A lysine stands between a histidine and an aspartate in one loop of SarZ, an HTH-type transcriptional regulator from Marvinbryantia. This loop and nearby helices form the site for a 68-residue minibinder with three helices. All structures and outcomes here are computed, and none has been confirmed by experiment.

Target sequence: MYSLQETICFKLMLIRDRVHEYAKPYFREIGITYGNYVTMLFLYENPGITQARLAELNHKDRNVIVQTIDKLEEKNYVKRVRAKHDRRAYTLYLTEQGEEVIRKYWNVVTDAEKNLSADISEEELTVFRSVIEKMCEEKEL

Starting binder: SDELIGRIAAAVSRYSLNAENMLPADAERRERPIFRLIDELARRGERELARQFRDVLQYAIDMGRRLR

Modelled complex:
């Protein structure tokens, strides 16, 4: 490995950031970041998740998730409901407006990925997707 | 030394994942401890690695500002 910037981890960060840059102007129209939209995608797939669990799944600080949810709640995209079994915890749901945003802006996500791969052959992409899937598999200890 | 290197890598990674969604003042407060750890790495003789970590952190800072 020549340098930190040539590591797989750094390159994955660059790829993520290019997707965020592509998506930024589209989500700016509704006053959120792409990162906020990704948080909403997690809620779409995990209705009733707690804030603590959402932070864990997103690999984000608890306070950043709280600030994100505050913002999304203010915009009426997300709502908090106290958990039945622990009234100190909140469970999270998308509102109807939040679900509409998910559906309306999904094409921005797919277009950003197409933009990244525009000059890459289908054979290379097939191999790449296979490698990524293997890297994302959970490992036993 | 591996422990300090691991701490810096984890801190830079966590900063990068959160920076876009932090208030600017909160982001700046989180940057300072990371620079301190990198400075310690340089004091231990790992000057080139410390320089590389500063470059990666600065990239994450600049990108966080752009994405906000």

Each trial makes one or more replacements in the binder and is compared with the working design, the best so far.

## Trial 1: Leu67

Q: Leu67, in the binder's third helix, packs against target His20 and Glu21. Would you expect Leu67 to Met to destabilise the complex?

A: Yes, the complex is predicted to be less stable, so leucine stays. Methionine touches His20 but loses Glu21, though that loss alone need not explain the decline.

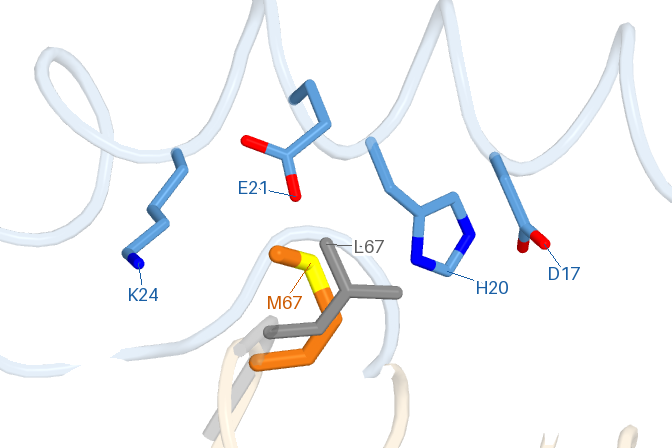
Leu67 to Met beside target Asp17, His20, Glu21 and Lys24, with the old side chain gray, the new one orange and target residues blue. These views use one predicted model apiece and draw its polar contacts as dashes; a bond that most other predictions lack is treated as absent in the text.

## Trial 2: Glu20, Asp26 and Tyr59

Q: The binder's loop residue Glu20 hydrogen-bonds to target His20 and Gly35 and touches Thr33. Its second-helix Asp26 grazes target Gln67, while its third-helix Tyr59 lies against target Met13, Leu14 and Asp17, hydrogen-bonding to the last. Characterise the combined effect of Glu20 to Thr, Asp26 to Glu and Tyr59 to Arg.

A: Very unfavourable: predicted binding suffers badly, and the set is dropped. No reliable bound arrangement emerges. Losing an aromatic ring from a hydrophobic patch may contribute, but the three effects cannot be separated.

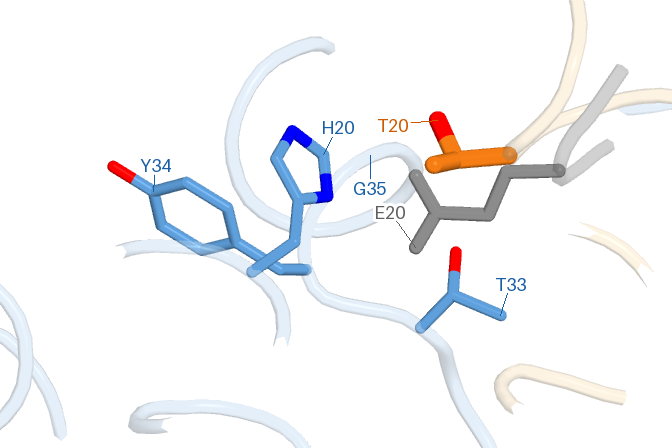
Glu20 to Thr near target His20, Thr33, Tyr34 and Gly35.

## Trial 3: Leu17

Q: Leu17, in the binder's first helix, only brushes target Arg16, His59 and Lys60. Say whether Leu17 to Arg hurts or helps binding.

A: It is predicted to help, and Arg17 joins the working design. Its side chain hydrogen-bonds to the backbone of target His59, and its backbone to Lys60. These polar surroundings probably suit a polar residue better than leucine.

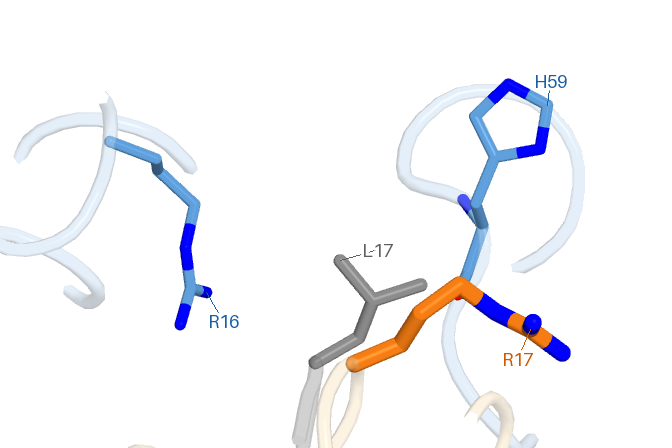
Leu17 to Arg near target Arg16 and His59.

## Trial 4: Asn18

Q: Asn18, in the binder's first helix, nestles against target Lys60, Asp61 and Val64 and hydrogen-bonds to the Asp61 backbone. How is binding affected by Asn18 to Pro?

A: Very negatively, according to the prediction, so asparagine stays. The binder finds no dependable placement. Proline cannot donate a hydrogen bond and may also distort the helix end.

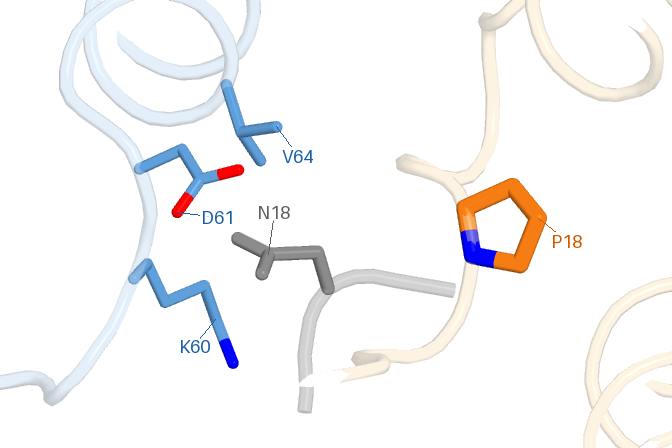
Asn18 to Pro, laid onto the earlier design's pose, beside target Lys60, Asp61 and Val64.

## Trial 5: Leu67

Q: The binder's Leu67 still rests on target His20 and Glu21. Explain what Leu67 to Gln does to binding.

A: It leaves predicted binding about unchanged and is not adopted. Glutamine keeps the His20 contact and hydrogen-bonds to target Asp17. It loses Glu21 as methionine did, so that contact seems dispensable.

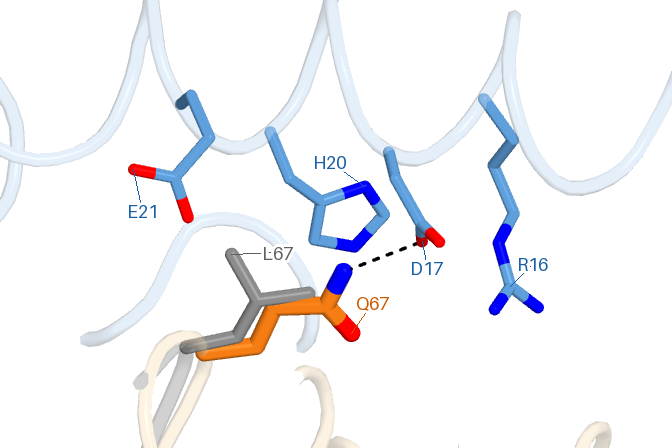
Leu67 to Gln near target Arg16, Asp17, His20 and Glu21.

## Trial 6: Glu20

Q: The binder's Glu20 hydrogen-bonds to target His20 and the Gly35 backbone. Would you expect Glu20 to Asn to destabilise the complex?

A: No, predicted stability stays about the same, and glutamate remains. Asparagine gives up Gly35 but still bonds to His20 and packs against it, suggesting that a negative charge is optional here.

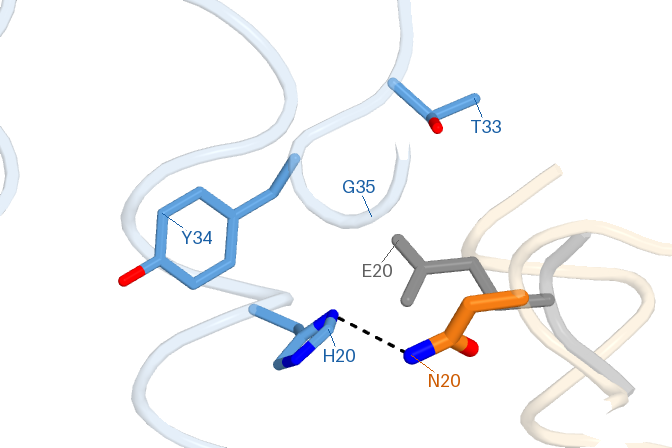
Glu20 to Asn near target His20, Thr33, Tyr34 and Gly35.

## Trial 7: Gln52

Q: Gln52, in the binder's third helix, touches target Ser3 and Leu4 and hydrogen-bonds to the Leu4 backbone. Characterise the effect of Gln52 to Ile.

A: Strongly unfavourable in the prediction, so glutamine stays. The complex has no trustworthy geometry. Isoleucine might seem a natural partner for a leucine, but it cannot make the hydrogen bond that probably secures this end of the interface.

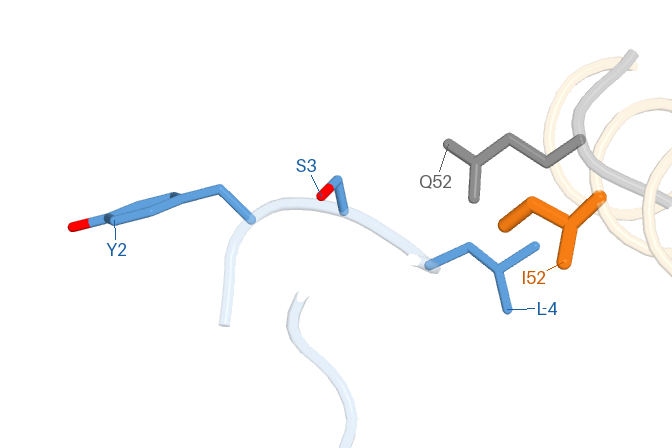
Gln52 to Ile near target Tyr2, Ser3 and Leu4.

## Trial 8: Leu67

Q: Say whether Leu67 to Ile, where the binder meets target His20 and Glu21, hurts or helps binding.

A: Neither, by prediction, and leucine is retained. Isoleucine touches only His20. With both polar and branched hydrophobic residues tolerated, the contacts leave methionine's poorer result unexplained.

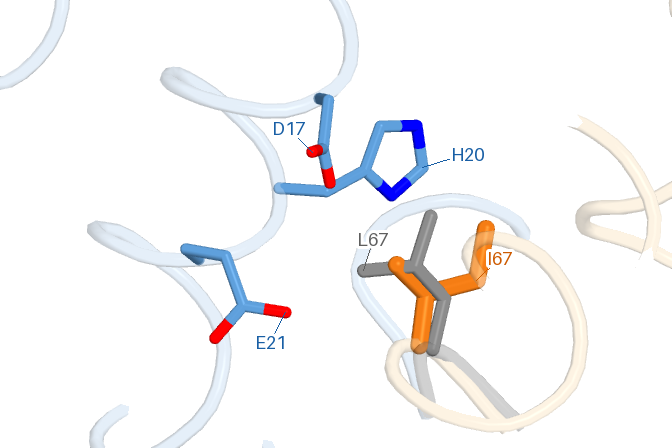
Leu67 to Ile near target Asp17, His20 and Glu21.

## Trial 9: Asn18, Arg30 and Leu49

Q: The binder's Asn18 sits against target Lys60, Asp61 and Val64. Its second-helix Arg30 forms a salt bridge with target Asp61 and a hydrogen bond with Asn63, and its third-helix Leu49 touches target Leu4. How is binding affected by Asn18 to His, Arg30 to Tyr and Leu49 to Lys together?

A: Predicted binding falls sharply, and the set is discarded. No convincing docked structure results. Crowding at the loop, a lost charge pair or a charge beside Leu4 could each be responsible.

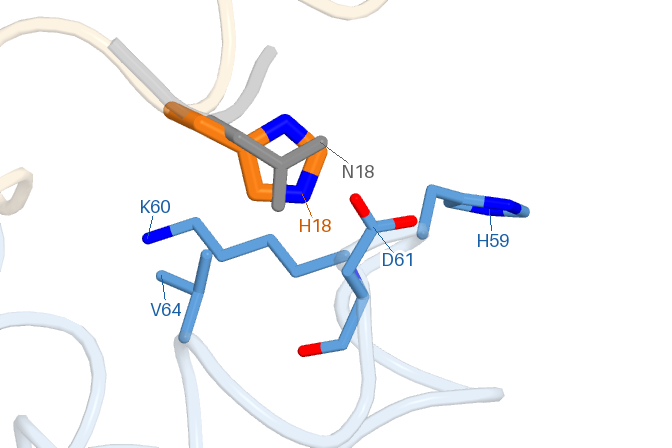
Asn18 to His near target His59, Lys60, Asp61 and Val64.

## Trial 10: Arg17

Q: The binder's Arg17 hydrogen-bonds to the target His59 backbone and, through its own backbone, to Lys60. Explain what Arg17 to Gln does to binding.

A: It leaves modelled binding much as it was, so arginine stays. Glutamine keeps only the Lys60 bond. The earlier gain therefore seems to need neither a positive charge nor the bond to His59.

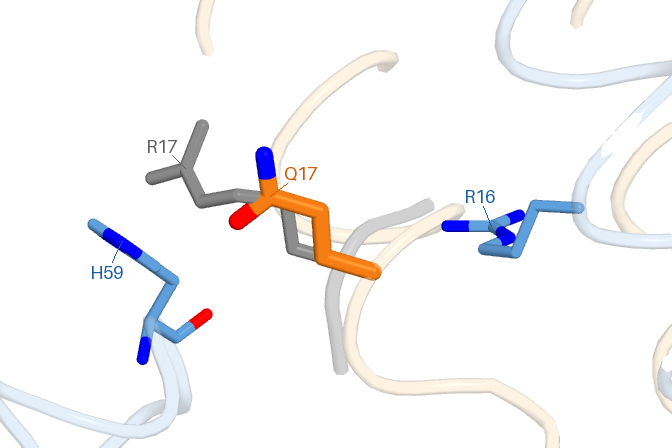
Arg17 to Gln near target Arg16 and His59.

## Trial 11: Asn21

Q: The binder's loop residue Asn21 touches target Lys60 and Val64 and hydrogen-bonds to Thr68. Would you expect Asn21 to Asp to destabilise the complex?

A: No, the complex is predicted to be stabilised, and Asp21 is carried forward. It forms a salt bridge with target Lys60, hydrogen-bonds to Thr33 and Asn36, and touches Gly35. Adding a complementary charge without extra bulk is the likely benefit.

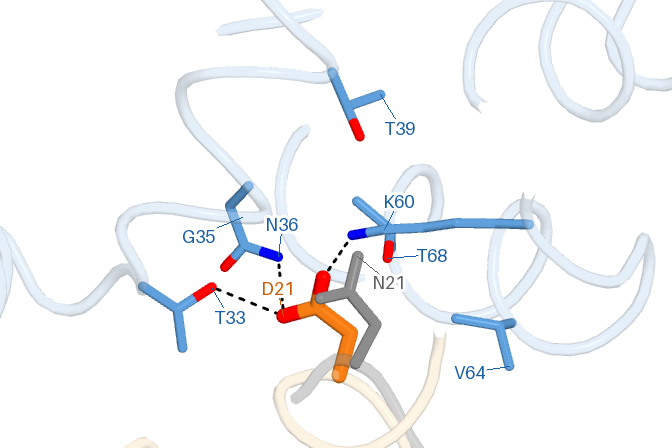
Asn21 to Asp among target Thr33, Gly35, Asn36, Lys60, Val64 and Thr68.

## Trial 12: Met63

Q: Met63, in the binder's third helix, leans on target Asp17. Characterise the effect of Met63 to Phe.

A: Unfavourable: predicted binding suffers, and methionine stays. The ring reaches target His20 as well as Asp17, while some contacts shift elsewhere. Nothing in these changes clearly accounts for the decline.

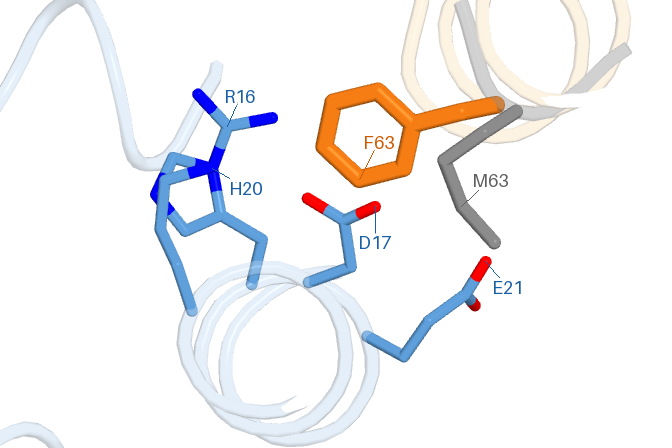
Met63 to Phe near target Arg16, Asp17, His20 and Glu21.

## Trial 13: Asn18

Q: The binder's Asn18 still contacts target Lys60, Val64 and Asp61, bonding to the last one's backbone. Say whether Asn18 to Gln hurts or helps binding.

A: Neither, in the prediction, so asparagine remains. Glutamine preserves these contacts and adds a hydrogen bond to the Asp61 side chain. A neutral amide of either length appears to fit.

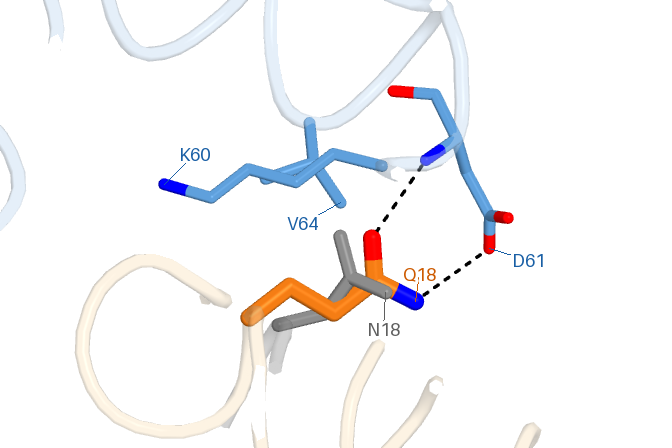
Asn18 to Gln near target Lys60, Asp61 and Val64.

## Trial 14: Asn18, Asp21 and Leu67

Q: The binder's Asn18 adjoins target Lys60, Asp61 and Val64. Its Asp21 engages target Thr33, Gly35, Asn36 and Lys60, and its Leu67 touches target His20 and Glu21. How is binding affected by Asn18 to Asp, Asp21 to Glu and Leu67 to Met together?

A: Very negatively, as modelled, and none is kept. The binder's new Glu21 still pairs with target Lys60, and Met67 keeps leucine's contacts. Its Asp18 retains the backbone bond and Val64 contact, but its Arg14 and Arg30 both lose salt bridges to target Asp61. A new negative charge beside Asp61 may disrupt that network, although this trial does not isolate it.

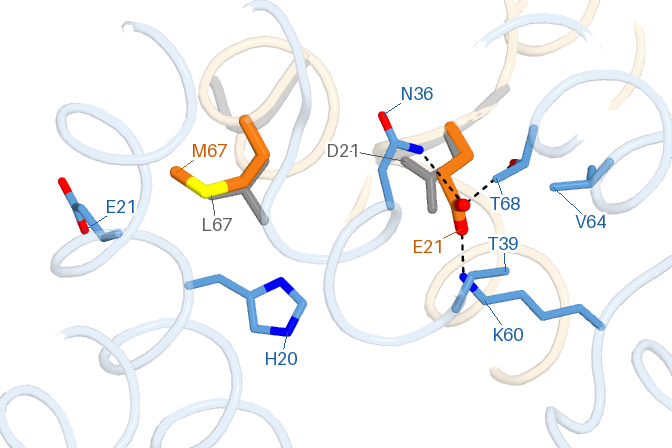
Asp21 to Glu and Leu67 to Met, with target His20, Glu21, Asn36, Lys60, Val64 and Thr68.

## Trial 15: Asp26

Q: The binder's second-helix Asp26 now hydrogen-bonds to target Gln67. Explain what Asp26 to Ser does to binding.

A: Predicted binding is essentially unchanged, and aspartate stays. Serine makes no lasting contact with the target, so the bond probably contributes little.

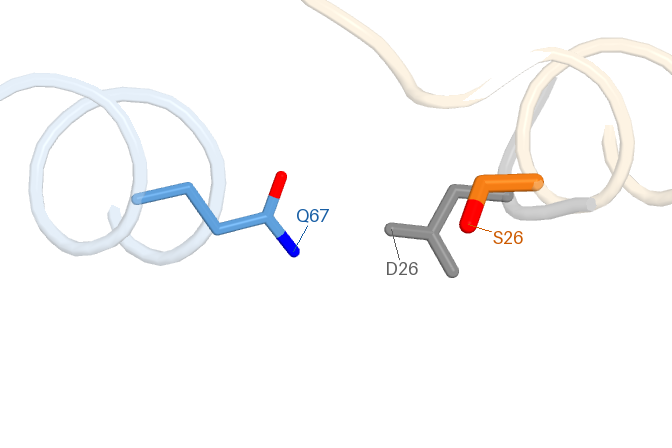
Asp26 to Ser near target Gln67.

## Trial 16: Ala60, Met63 and Leu67

Q: Along the binder's third helix, Ala60 has no stable target contact, Met63 touches target Asp17, and Leu67 touches target His20 and Glu21. Would you expect Ala60 to Leu, Met63 to Phe and Leu67 to Gln together to destabilise the complex?

A: No, the complex is predicted to be much more stable, and all three enter the working design. The binder's Leu60 reaches target Met13, its Phe63 spreads over target Arg16, Asp17 and His20, and its Gln67 touches target His20. Individually, the phenylalanine was unfavourable and the glutamine neutral. Leucine's hydrophobic contact may help seat the ring, but it is never tried alone, so the credit belongs to the combination.

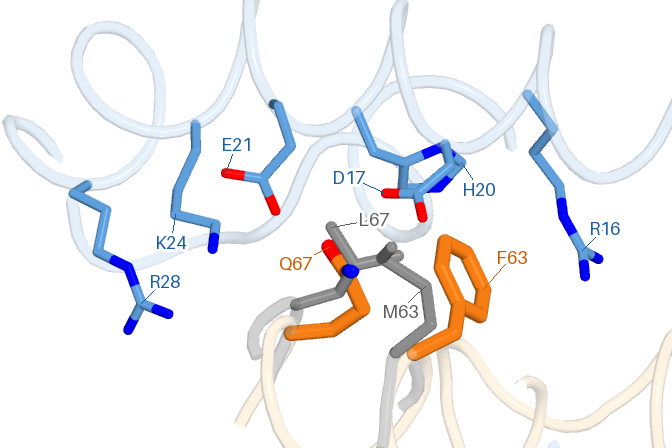
Leu67 to Gln and Met63 to Phe, with target Arg16, Asp17, His20, Glu21, Lys24 and Arg28.

## Trial 17: Glu20, Asp21 and Arg30

Q: The binder's Glu20 and Asp21 both now pair with target Lys60, and Glu20 also contacts target His20 and Gly35. The binder's Arg30 holds target Asp61 and Asn63. Characterise the combined effect of Glu20 to Gln, Asp21 to Tyr and Arg30 to His.

A: Highly unfavourable for predicted binding, so the set is dropped. The tyrosine lies against target Gly35, Lys60 and Val64, but the glutamine only skims His20 and the histidine hardly reaches Asp61. The new packing probably cannot repay the combined loss of salt bridges.

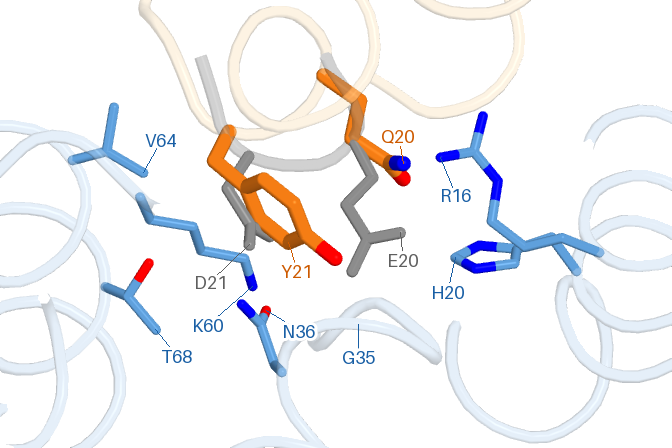
Asp21 to Tyr and Glu20 to Gln, with target His20, Gly35, Asn36, Lys60 and Val64.

## Trial 18: Arg17

Q: The binder's Arg17 rests against target His59 and hydrogen-bonds to its backbone. Say whether Arg17 to Lys hurts or helps binding.

A: Neither, by prediction, and arginine remains. Lysine makes only glancing contact with target His59 and Lys60, again suggesting that polarity matters more here than a particular bond.

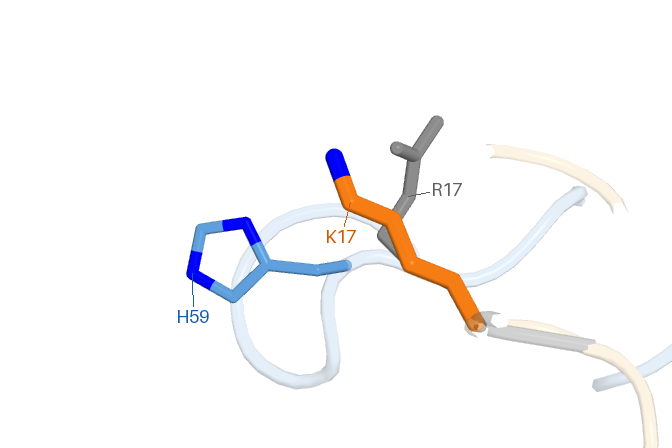
Arg17 to Lys near target His59.

## Trial 19: Arg68

Q: The binder's C-terminal Arg68 just brushes target Arg28. How is binding affected by Arg68 to Thr?

A: Hardly at all in the prediction, so arginine stays. Threonine is equally distant, and this position probably lies too far out to matter.

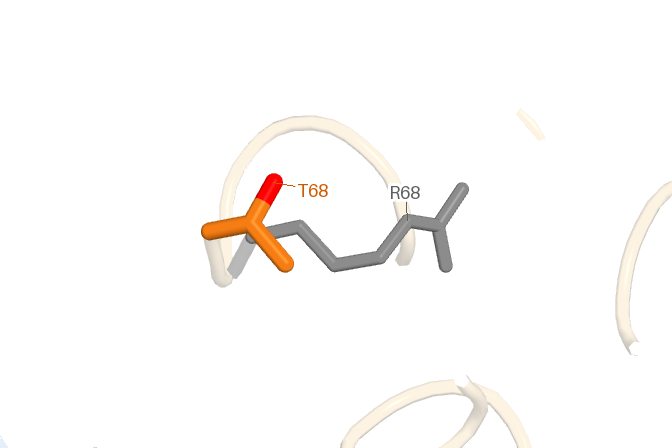
Arg68 to Thr, with no target residue close enough to be drawn.

## The final design

The best design overall comes from trial 16 and carries Leu17 to Arg, Asn21 to Asp, Ala60 to Leu, Met63 to Phe and Leu67 to Gln. It is predicted to bind far better than the start, with a confidently modelled interface.

Final binder: SDELIGRIAAAVSRYSRNAEDMLPADAERRERPIFRLIDELARRGERELARQFRDVLQYLIDFGRRQR

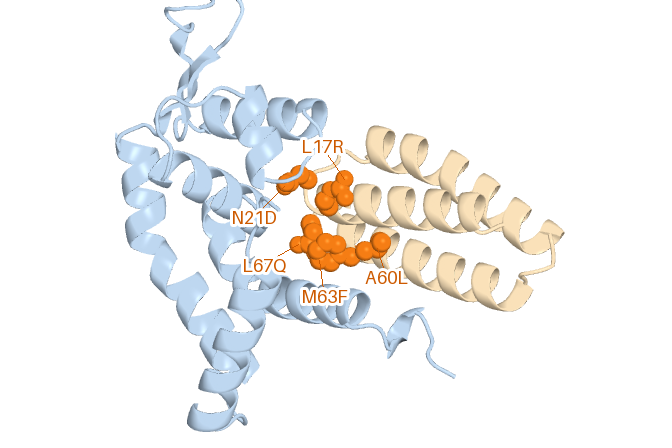
The final complex, with the target pale blue, the binder pale orange and side chains that differ from the start as orange spheres.

## What this target wants

At the target's Lys60 and Asp61, the predictions favour complementary charges: binder Asp21 for the lysine, supported by Glu20, and binder Arg14 and Arg30 for the aspartate. Binder position 18 suits a neutral amide that bonds to the Asp61 backbone, and position 17 a long polar side chain.

Along the third helix, they favour Gln52 bonding to the target Leu4 backbone. The binder's Leu49, Phe53, Val56, Tyr59 and Leu60 cover target Leu4, Phe10, Met13 and Leu14, though none is tested alone. Binder Phe63 is favoured only in company with Leu60 and Gln67, while positions 26 and 68 seem to matter little.

The predictions argue against proline at binder position 18, isoleucine at 52 and methionine at 67. Combinations that put an acid at 18, remove Tyr59 or strip the charge pairs around the target's Lys60 and Asp61 also fare poorly, though no single replacement in them can be blamed.